Q: The target is an HTH LytTR-type domain-containing protein from Aliidiomarina, with this sequence: MFDIHQELFAAKSAPGIVEVIRLSNVSHIKASGNYVDFELLNGHVFHRMTLTRLKEQLPAHFIQVHRSFIINLAHLQRLQSELGRYTECVLTGGKTVPIGKQYRKMLLDLLRIDQSDHVD

The starting binder is a nanobody, numbered sequentially along its chain: EVQLVESGGGLVQAGGSLRLSCAASGFTASIYLMTWYRQAPGKEREWVAAITRYDDTFYADSVKGRFTISRDNSKNTVYLQMNSLKPEDTAVYYCNVALIYPRRPPRTYWGQGTQVTVSS

Modelled complex:
Amino acid sequence: MFDIHQELFAAKSAPGIVEVIRLSNVSHIKASGNYVDFELLNGHVFHRMTLTRLKEQLPAHFIQVHRSFIINLAHLQRLQSELGRYTECVLTGGKTVPIGKQYRKMLLDLLRIDQSDHVD
Amino acid sequence: EVQLVESGGGLVQAGGSLRLSCAASGFTASIYLMTWYRQAPGKEREWVAAITRYDDTFYADSVKGRFTISRDNSKNTVYLQMNSLKPEDTAVYYCNVALIYPRRPPRTYWGQGTQVTVSS
Repeated sequence: MFDIHQELFAAKSAPGIVEVIRLSNVSHIKASGNYVDFELLNGHVFHRMTLTRLKEQLPAHFIQVHRSFIINLAHLQRLQSELGRYTECVLTGGKTVPIGKQYRKMLLDLLRIDQSDHVD
Repeated sequence: EVQLVESGGGLVQAGGSLRLSCAASGFTASIYLMTWYRQAPGKEREWVAAITRYDDTFYADSVKGRFTISRDNSKNTVYLQMNSLKPEDTAVYYCNVALIYPRRPPRTYWGQGTQVTVSS
């Protein structure tokens, strides 16, 4: 179920520091150790949390596409392919995020993309 | 059916200005993000600017300070004011709209493009 009502996320970016993120500005999120890095269109914000725990707190249009990446589907512009298989997401701002093997079928089904040999 | 109608392109001398418009219609979903891209001959499509449903604005470094993205209060038209134009701004400019739905994944739509040509 996709829910557009959650707008703000409070990130604990440093000891005693909370940064408020508007989720519409976030293109993707990268895991790095015990931190996640919210990638905004013009910057980034760290938050102390694992990707697994974070996914439970995000709106449904934030989709995990790789063991280390969650994307905001509203920022997804196209998928890139190599050798007939989709391997990367291209997001707003030209940023690219890899698609993990075990996530590929779920992502393509979610987007209703035909997996034919003629992928453009 | 979603329709995006771009207008405002044309020929202008270096240092001049143009204002692009993109009018979106044919949907009941909420607009989440409106984006301008451009593509010069022989080059990949590149991101230019974005505006969110909350009027947060973002710009590629190459256009910061010269271009301004805005939208109408009706929330279905986005504008790109392009000032201090340079020959390297010559490209087809494309509008992209991300729609978010209550019970479906977000979808993005592209316009047909409008040509901007900047002469020296």

All structures and binding changes here are computed predictions, not laboratory measurements.

In the first round, say whether Y32L, in the binder's CDR1, is predicted to hurt or help binding.

A: It hurts badly. Tyr32 rests against the target's Ser24, His61 and Ala74 and hydrogen-bonds to His61 and Asn72. Leucine has neither ring nor hydroxyl, and the model finds no reliable placement for the binder. The starting design remains the reference.

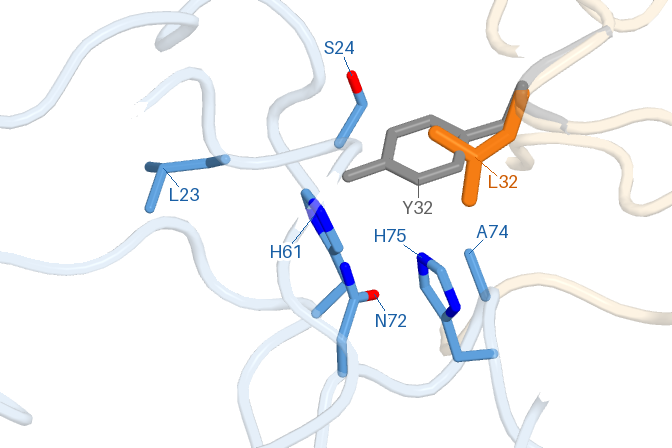
Y32L laid onto the earlier pose near Ser24, His61, Asn72 and Ala74, with the old side chain gray, the new one orange and target residues blue. The close-ups each come from a single predicted structure, whose polar contacts are dashed; the text counts only contacts that most of the models share.

Q: True or false: with P105L, in CDR3, the binder is predicted to bind less tightly than the reference.

A: False; predicted binding is tighter. Proline touches the target's Leu110, while leucine reaches Leu73 as well, probably covering more hydrophobic surface. This variant becomes the reference.

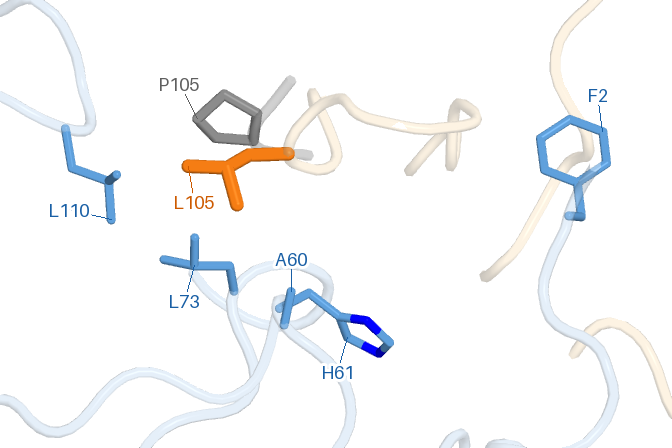
P105L beside the target's Leu73 and Leu110.

Q: Is predicted binding gained or reduced with L105K?

A: Sharply reduced. Leu105 lies against the target's Leu73 and Leu110, whereas lysine yields no dependable pose. A charge beside those leucines is probably costly, so Leu105 stays.

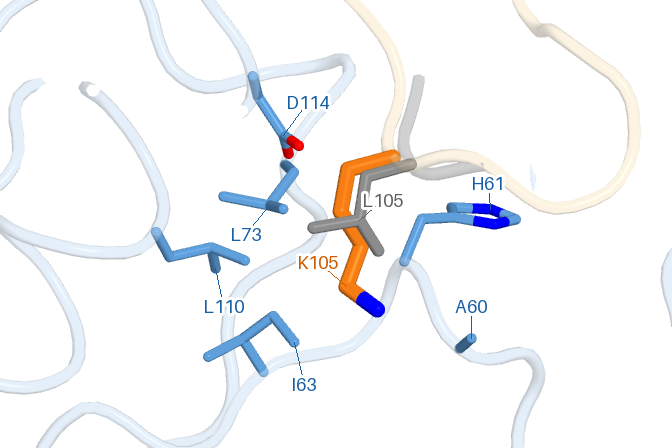
L105K near the target's His61, Leu73 and Leu110.

Q: Does N96L, at the base of CDR3, hurt or help in the model?

A: It helps. Asn96 only grazes the target's Gln77 in the reference, and leucine makes no consistent target contact, so the contacts don't explain the gain. N96L joins the reference.

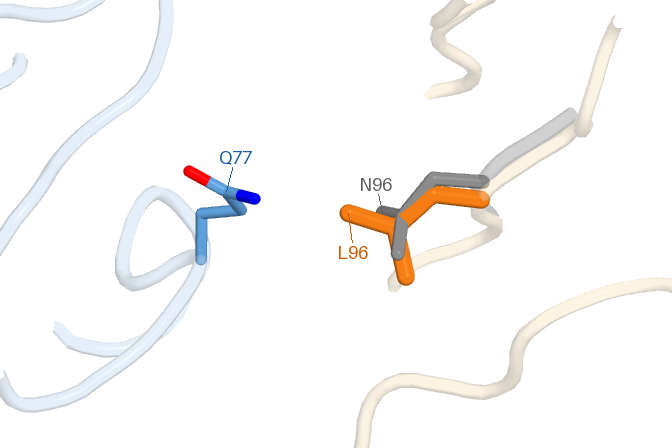
N96L near the target's Gln77.

Q: True or false: A50L, in CDR2, weakens predicted binding.

A: True, and by a lot. Ala50 just brushes the target's Leu41 and Thr92, and with leucine the model cannot settle on a pose. There may be no room for a larger side chain. Alanine is kept.

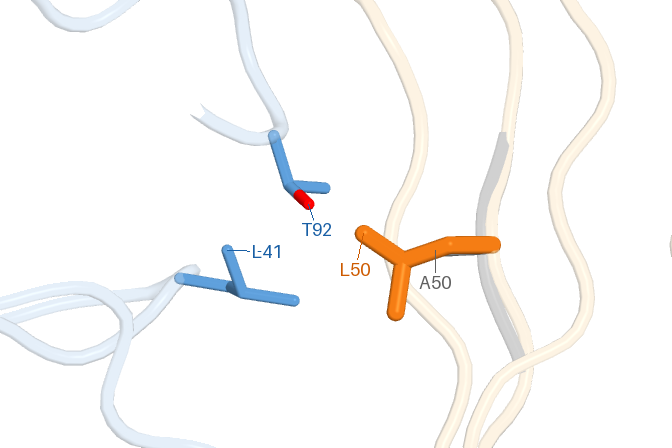
A50L laid onto the earlier pose, near the target's Leu41 and Thr92.

Q: Is binding expected to be gained or reduced with R53V, also in CDR2?

A: Gained. Arg53 forms a salt bridge with the target's Glu7, while valine only skims the target's Phe2. The binder's Tyr32 now touches and hydrogen-bonds to Glu7, giving up its bond to Asn72, and the binder's Tyr54 reaches Ser24. Removing arginine may free Glu7 for a better partner. R53V is carried forward.

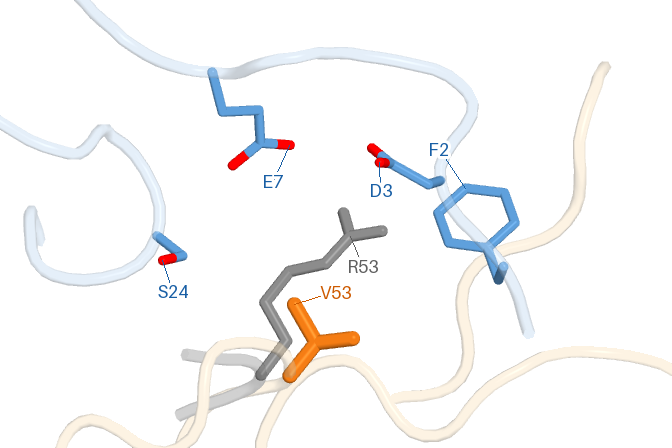
R53V with the target's Phe2, Glu7 and Ser24.

Q: Say whether F58L, in CDR2, should hurt or help, going by the prediction.

A: It hurts greatly. Phe58 spans the target's Asn25, Leu41 and Asn42, but leucine keeps only Leu41. Elsewhere, the binder's Tyr32 and Tyr37 gain hydrogen bonds to the target's Ser24 backbone and Gln77, respectively, while its Trp110 leaves Gln77. The broad ring seems to matter more than those bonds, and it stays.

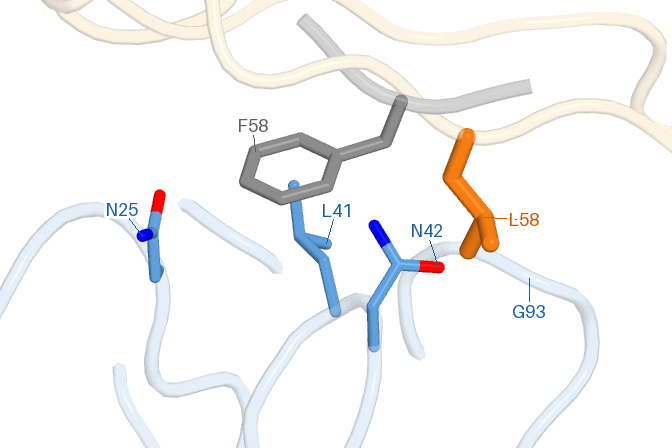
F58L against the target's Asn25, Leu41 and Asn42.

Q: True or false: the Y32D variant is modelled as a weaker binder than the reference.

A: True, far weaker. Tyr32 hydrogen-bonds to the target's Glu7 and His61 and lies against Ser24 and Ala74. Aspartate forms a salt bridge with the target's Arg112 instead, in a different pose. A short acid is probably a poor fit beside Glu7. The edit is dropped.

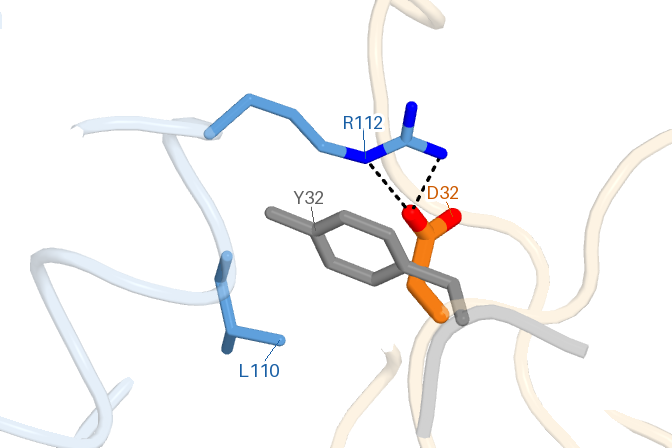
Y32D near the target's Leu110 and Arg112, with the old binder laid onto the new pose.

Q: Is predicted binding gained or reduced with Y32L, L33P and F58Y together?

A: Heavily reduced. No trustworthy pose emerges to replace the contacts of Tyr32, of Leu33 with the target's His75, or of Phe58. Y32L was damaging alone in the starting design and could account for this, so the other two edits can't be judged. None is kept.

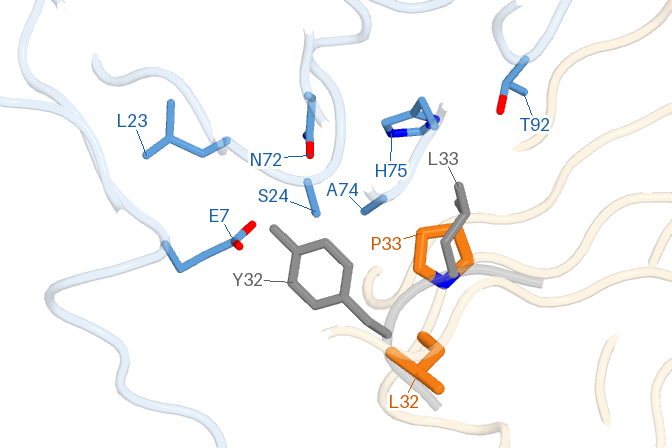
Y32L and L33P near the target's Glu7, Ser24, Ala74 and His75.

Q: Does L33N, in CDR1, hurt or help predicted binding?

A: It hurts severely. Leu33 leans on the target's His75, whereas asparagine hydrogen-bonds to the backbone of Ala74. The pose shifts, and the binder's Tyr54 loses the target's Ser24. Nonpolar contact here may help seat the binder, and Leu33 is retained.

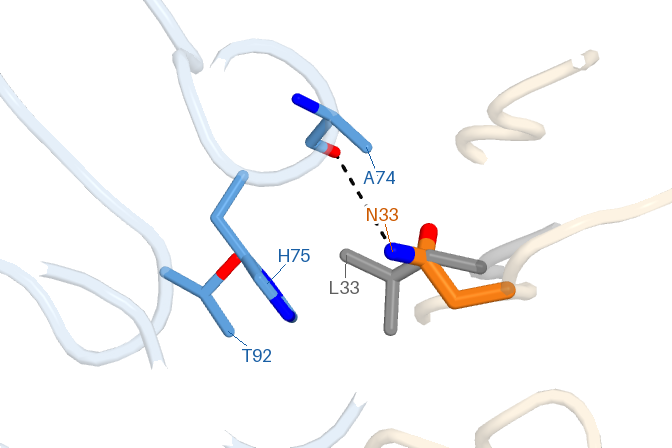
L33N beside the target's Ala74 and His75.

Q: True or false: Y32N loosens the predicted binding.

A: True, drastically, and no convincing pose remains. Asparagine can hydrogen-bond, but is probably too short to link the target's Glu7 and His61 or cover Ser24 and Ala74 as tyrosine does. The reference stands.

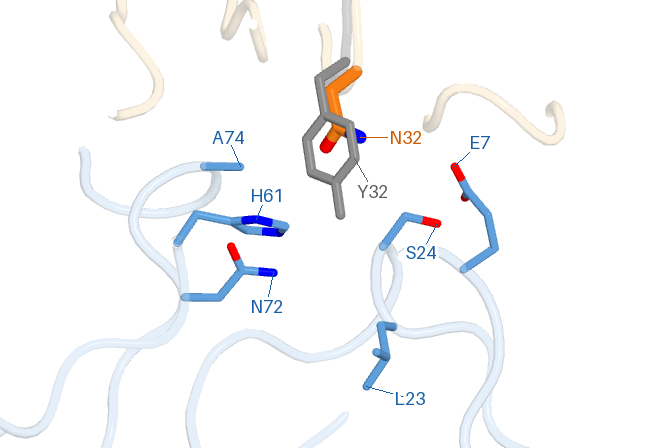
Y32N among the target's Glu7, Ser24, His61 and Ala74.

Q: Is computed binding gained or reduced with D56N, in CDR2?

A: Much reduced. Asp56 makes a salt bridge with the target's Arg22 and both touches and hydrogen-bonds to Asn25. Asparagine keeps just the hydrogen bond, and the binder's Tyr32 and Tyr54 lose packing against the target's Glu7 and Ser24, respectively. The two side chains are so alike in shape that the lost charge is the likely cause. Asp56 stays.

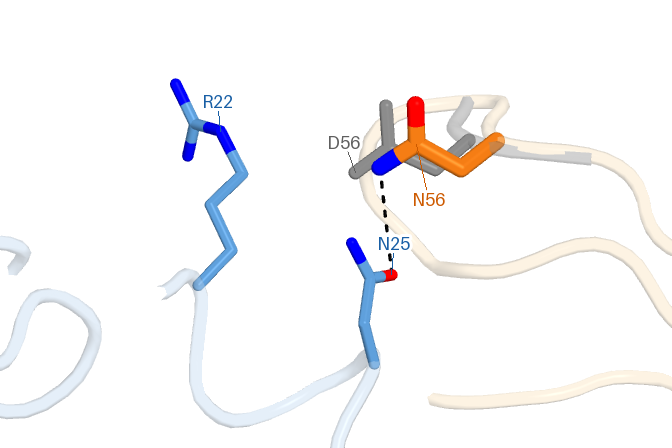
D56N facing the target's Arg22 and Asn25.

Q: Say whether Y32F is expected to hurt or help.

A: It hurts a great deal, leaving the binder without a reliable pose. Phenylalanine keeps the ring and lacks only the hydroxyl, which suggests that tyrosine's hydrogen bonds to the target's Glu7 and His61 are needed along with its bulk. Tyr32 is kept.

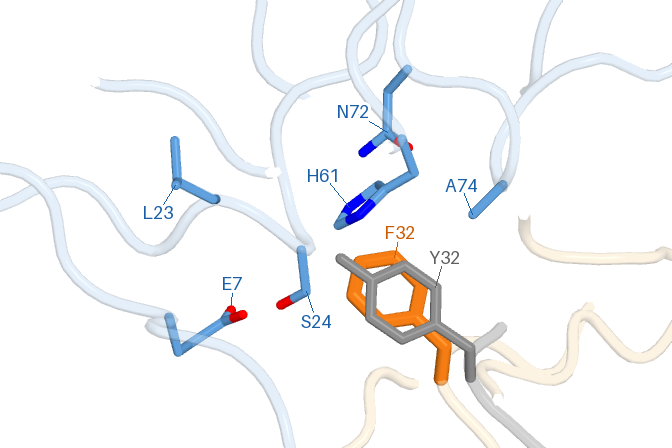
Y32F near the target's Glu7, His61 and Asn72.

Q: True or false: the D56S variant is predicted to hold the target less tightly.

A: True, much less tightly. Serine preserves the hydrogen bond to the target's Asn25 but not the salt bridge to Arg22. The binder's Tyr54 and Leu96 also lose touch with the target's Ser24 and Gln77, respectively. This again points to the charge, and the reference is unchanged.

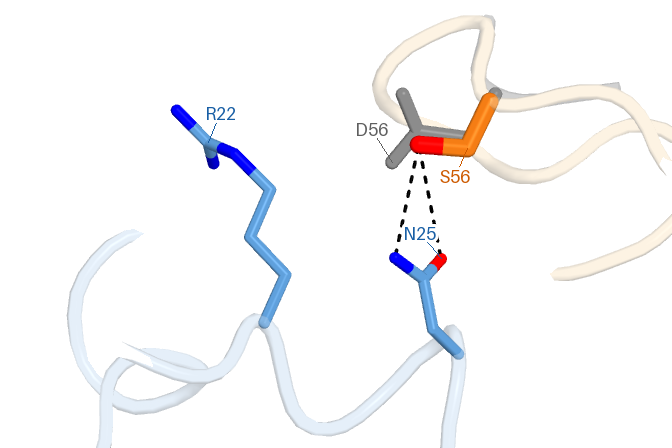
D56S next to the target's Arg22 and Asn25.

Q: Is modelled binding gained or reduced with A98P, in CDR3?

A: Greatly reduced. Ala98 sits against the target's Ala74, and proline gives no credible pose. It restricts the backbone and removes an amide hydrogen, so it may distort the base of the loop. Alanine stays.

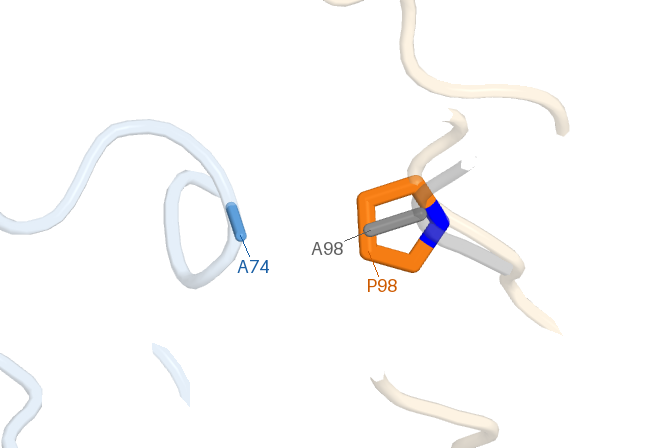
A98P laid onto the earlier pose, beside the target's Ala74.

Q: Does F58V hurt or help, according to the model?

A: It hurts, though less than leucine did. Valine keeps the target's Leu41 and Asn42 but loses Asn25. The backbone of the binder's Thr57 gains a hydrogen bond to Asn42, and its Pro102 meets the target's Met1, which may soften the loss. Both smaller side chains miss Asn25, and Phe58 remains.

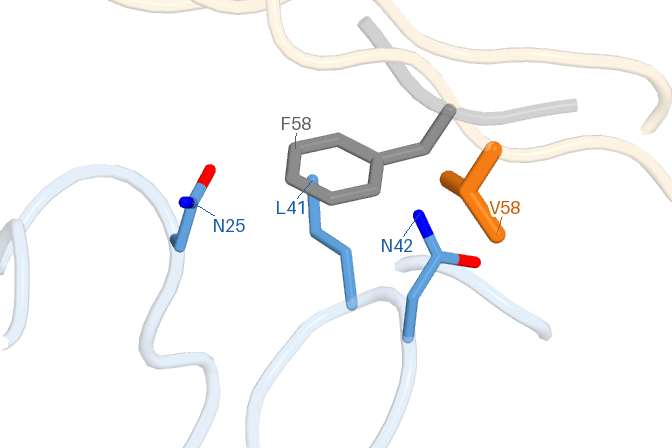
F58V with the target's Asn25, Leu41 and Asn42.

Q: True or false: P102R, in CDR3, makes predicted binding weaker.

A: False; predicted binding is roughly equal. Neither proline nor arginine keeps a steady hold on the target here, which probably explains the indifference. The reference keeps Pro102.

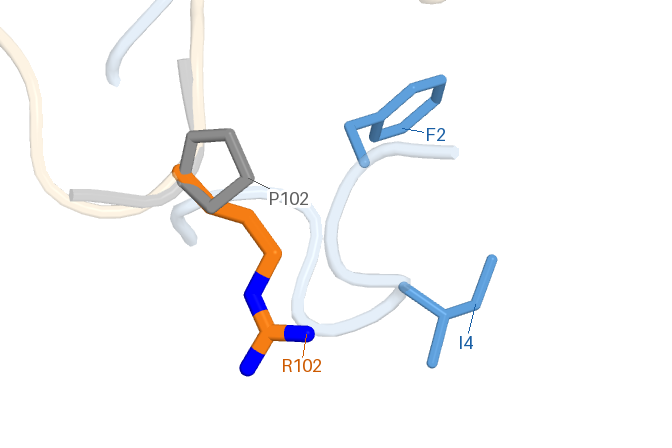
P102R near the target's Phe2 and Ile4.

Q: Is predicted binding gained or reduced with Y54F in CDR2 plus L105G and P106A in CDR3?

A: Gained. Tyr54 touches the target's Glu7, Arg22 and Ser24; phenylalanine trades Ser24 for the hydrophobic Ile4 and Leu8. Leu105 by now covers the target's Ala60, His61, Leu73 and Leu110, whereas glycine only grazes the first two. Alanine at 106 keeps proline's contacts with Leu73 and Ala74 but loses His61.

Elsewhere, the binder's Tyr32 gains hydrogen bonds to the target's Asn72 and Ser24 backbone, its Pro102 reaches Met1, and its Leu96 leaves Gln77. Better nonpolar packing or a more flexible CDR3 could be responsible, but no edit can be credited alone. All three are kept.

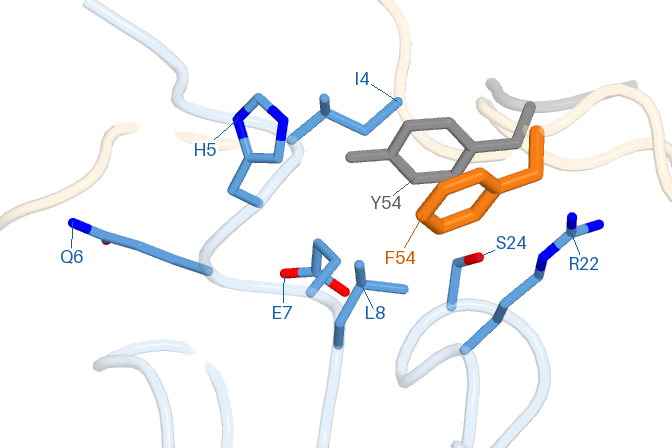
Y54F among the target's Ile4, Glu7, Leu8, Arg22 and Ser24.

Q: Which design is best overall?

A: That one, which carries R53V, Y54F, N96L, P105G and P106A relative to the start. It is predicted to bind far better, with a confidently modelled interface.

Its sequence is: EVQLVESGGGLVQAGGSLRLSCAASGFTASIYLMTWYRQAPGKEREWVAAITVFDDTFYADSVKGRFTISRDNSKNTVYLQMNSLKPEDTAVYYCLVALIYPRRGARTYWGQGTQVTVSS

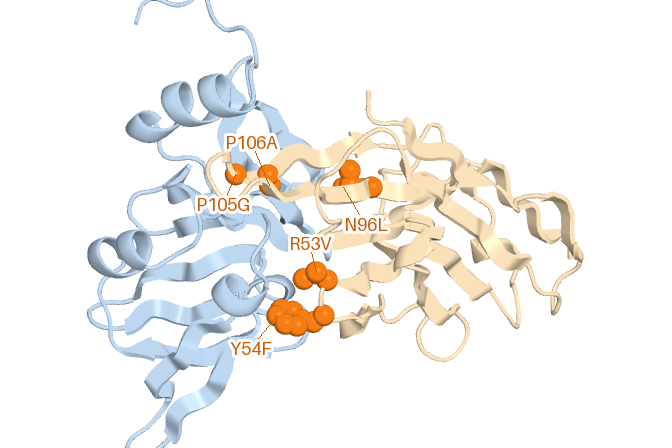
The whole final complex, with the target pale blue, the binder pale orange and side chains that differ from the start as orange spheres.

Q: What does this target want from a binder?

A: The predictions favor three anchors. Tyrosine at 32 supplies a ring against the target's Ser24 and Ala74 and hydrogen bonds to Glu7, His61 and Asn72. Aspartate at 56 pairs with the target's Arg22, and phenylalanine at 58 covers Asn25, Leu41 and Asn42.

Around them, the predictions favor leucine at 33 against the target's His75, alanine at 50 and 98, and leucine at 96. Valine at 53 and phenylalanine at 54 meet the nonpolar side chains near the target's N-terminus, though Phe54 appears only in a combined edit. Position 105 accepts leucine or, in that same combination, glycine.

They argue against replacing Tyr32, neutralizing Asp56, shrinking Phe58 or enlarging Ala50, and against asparagine at 33, proline at 98 and lysine at 105.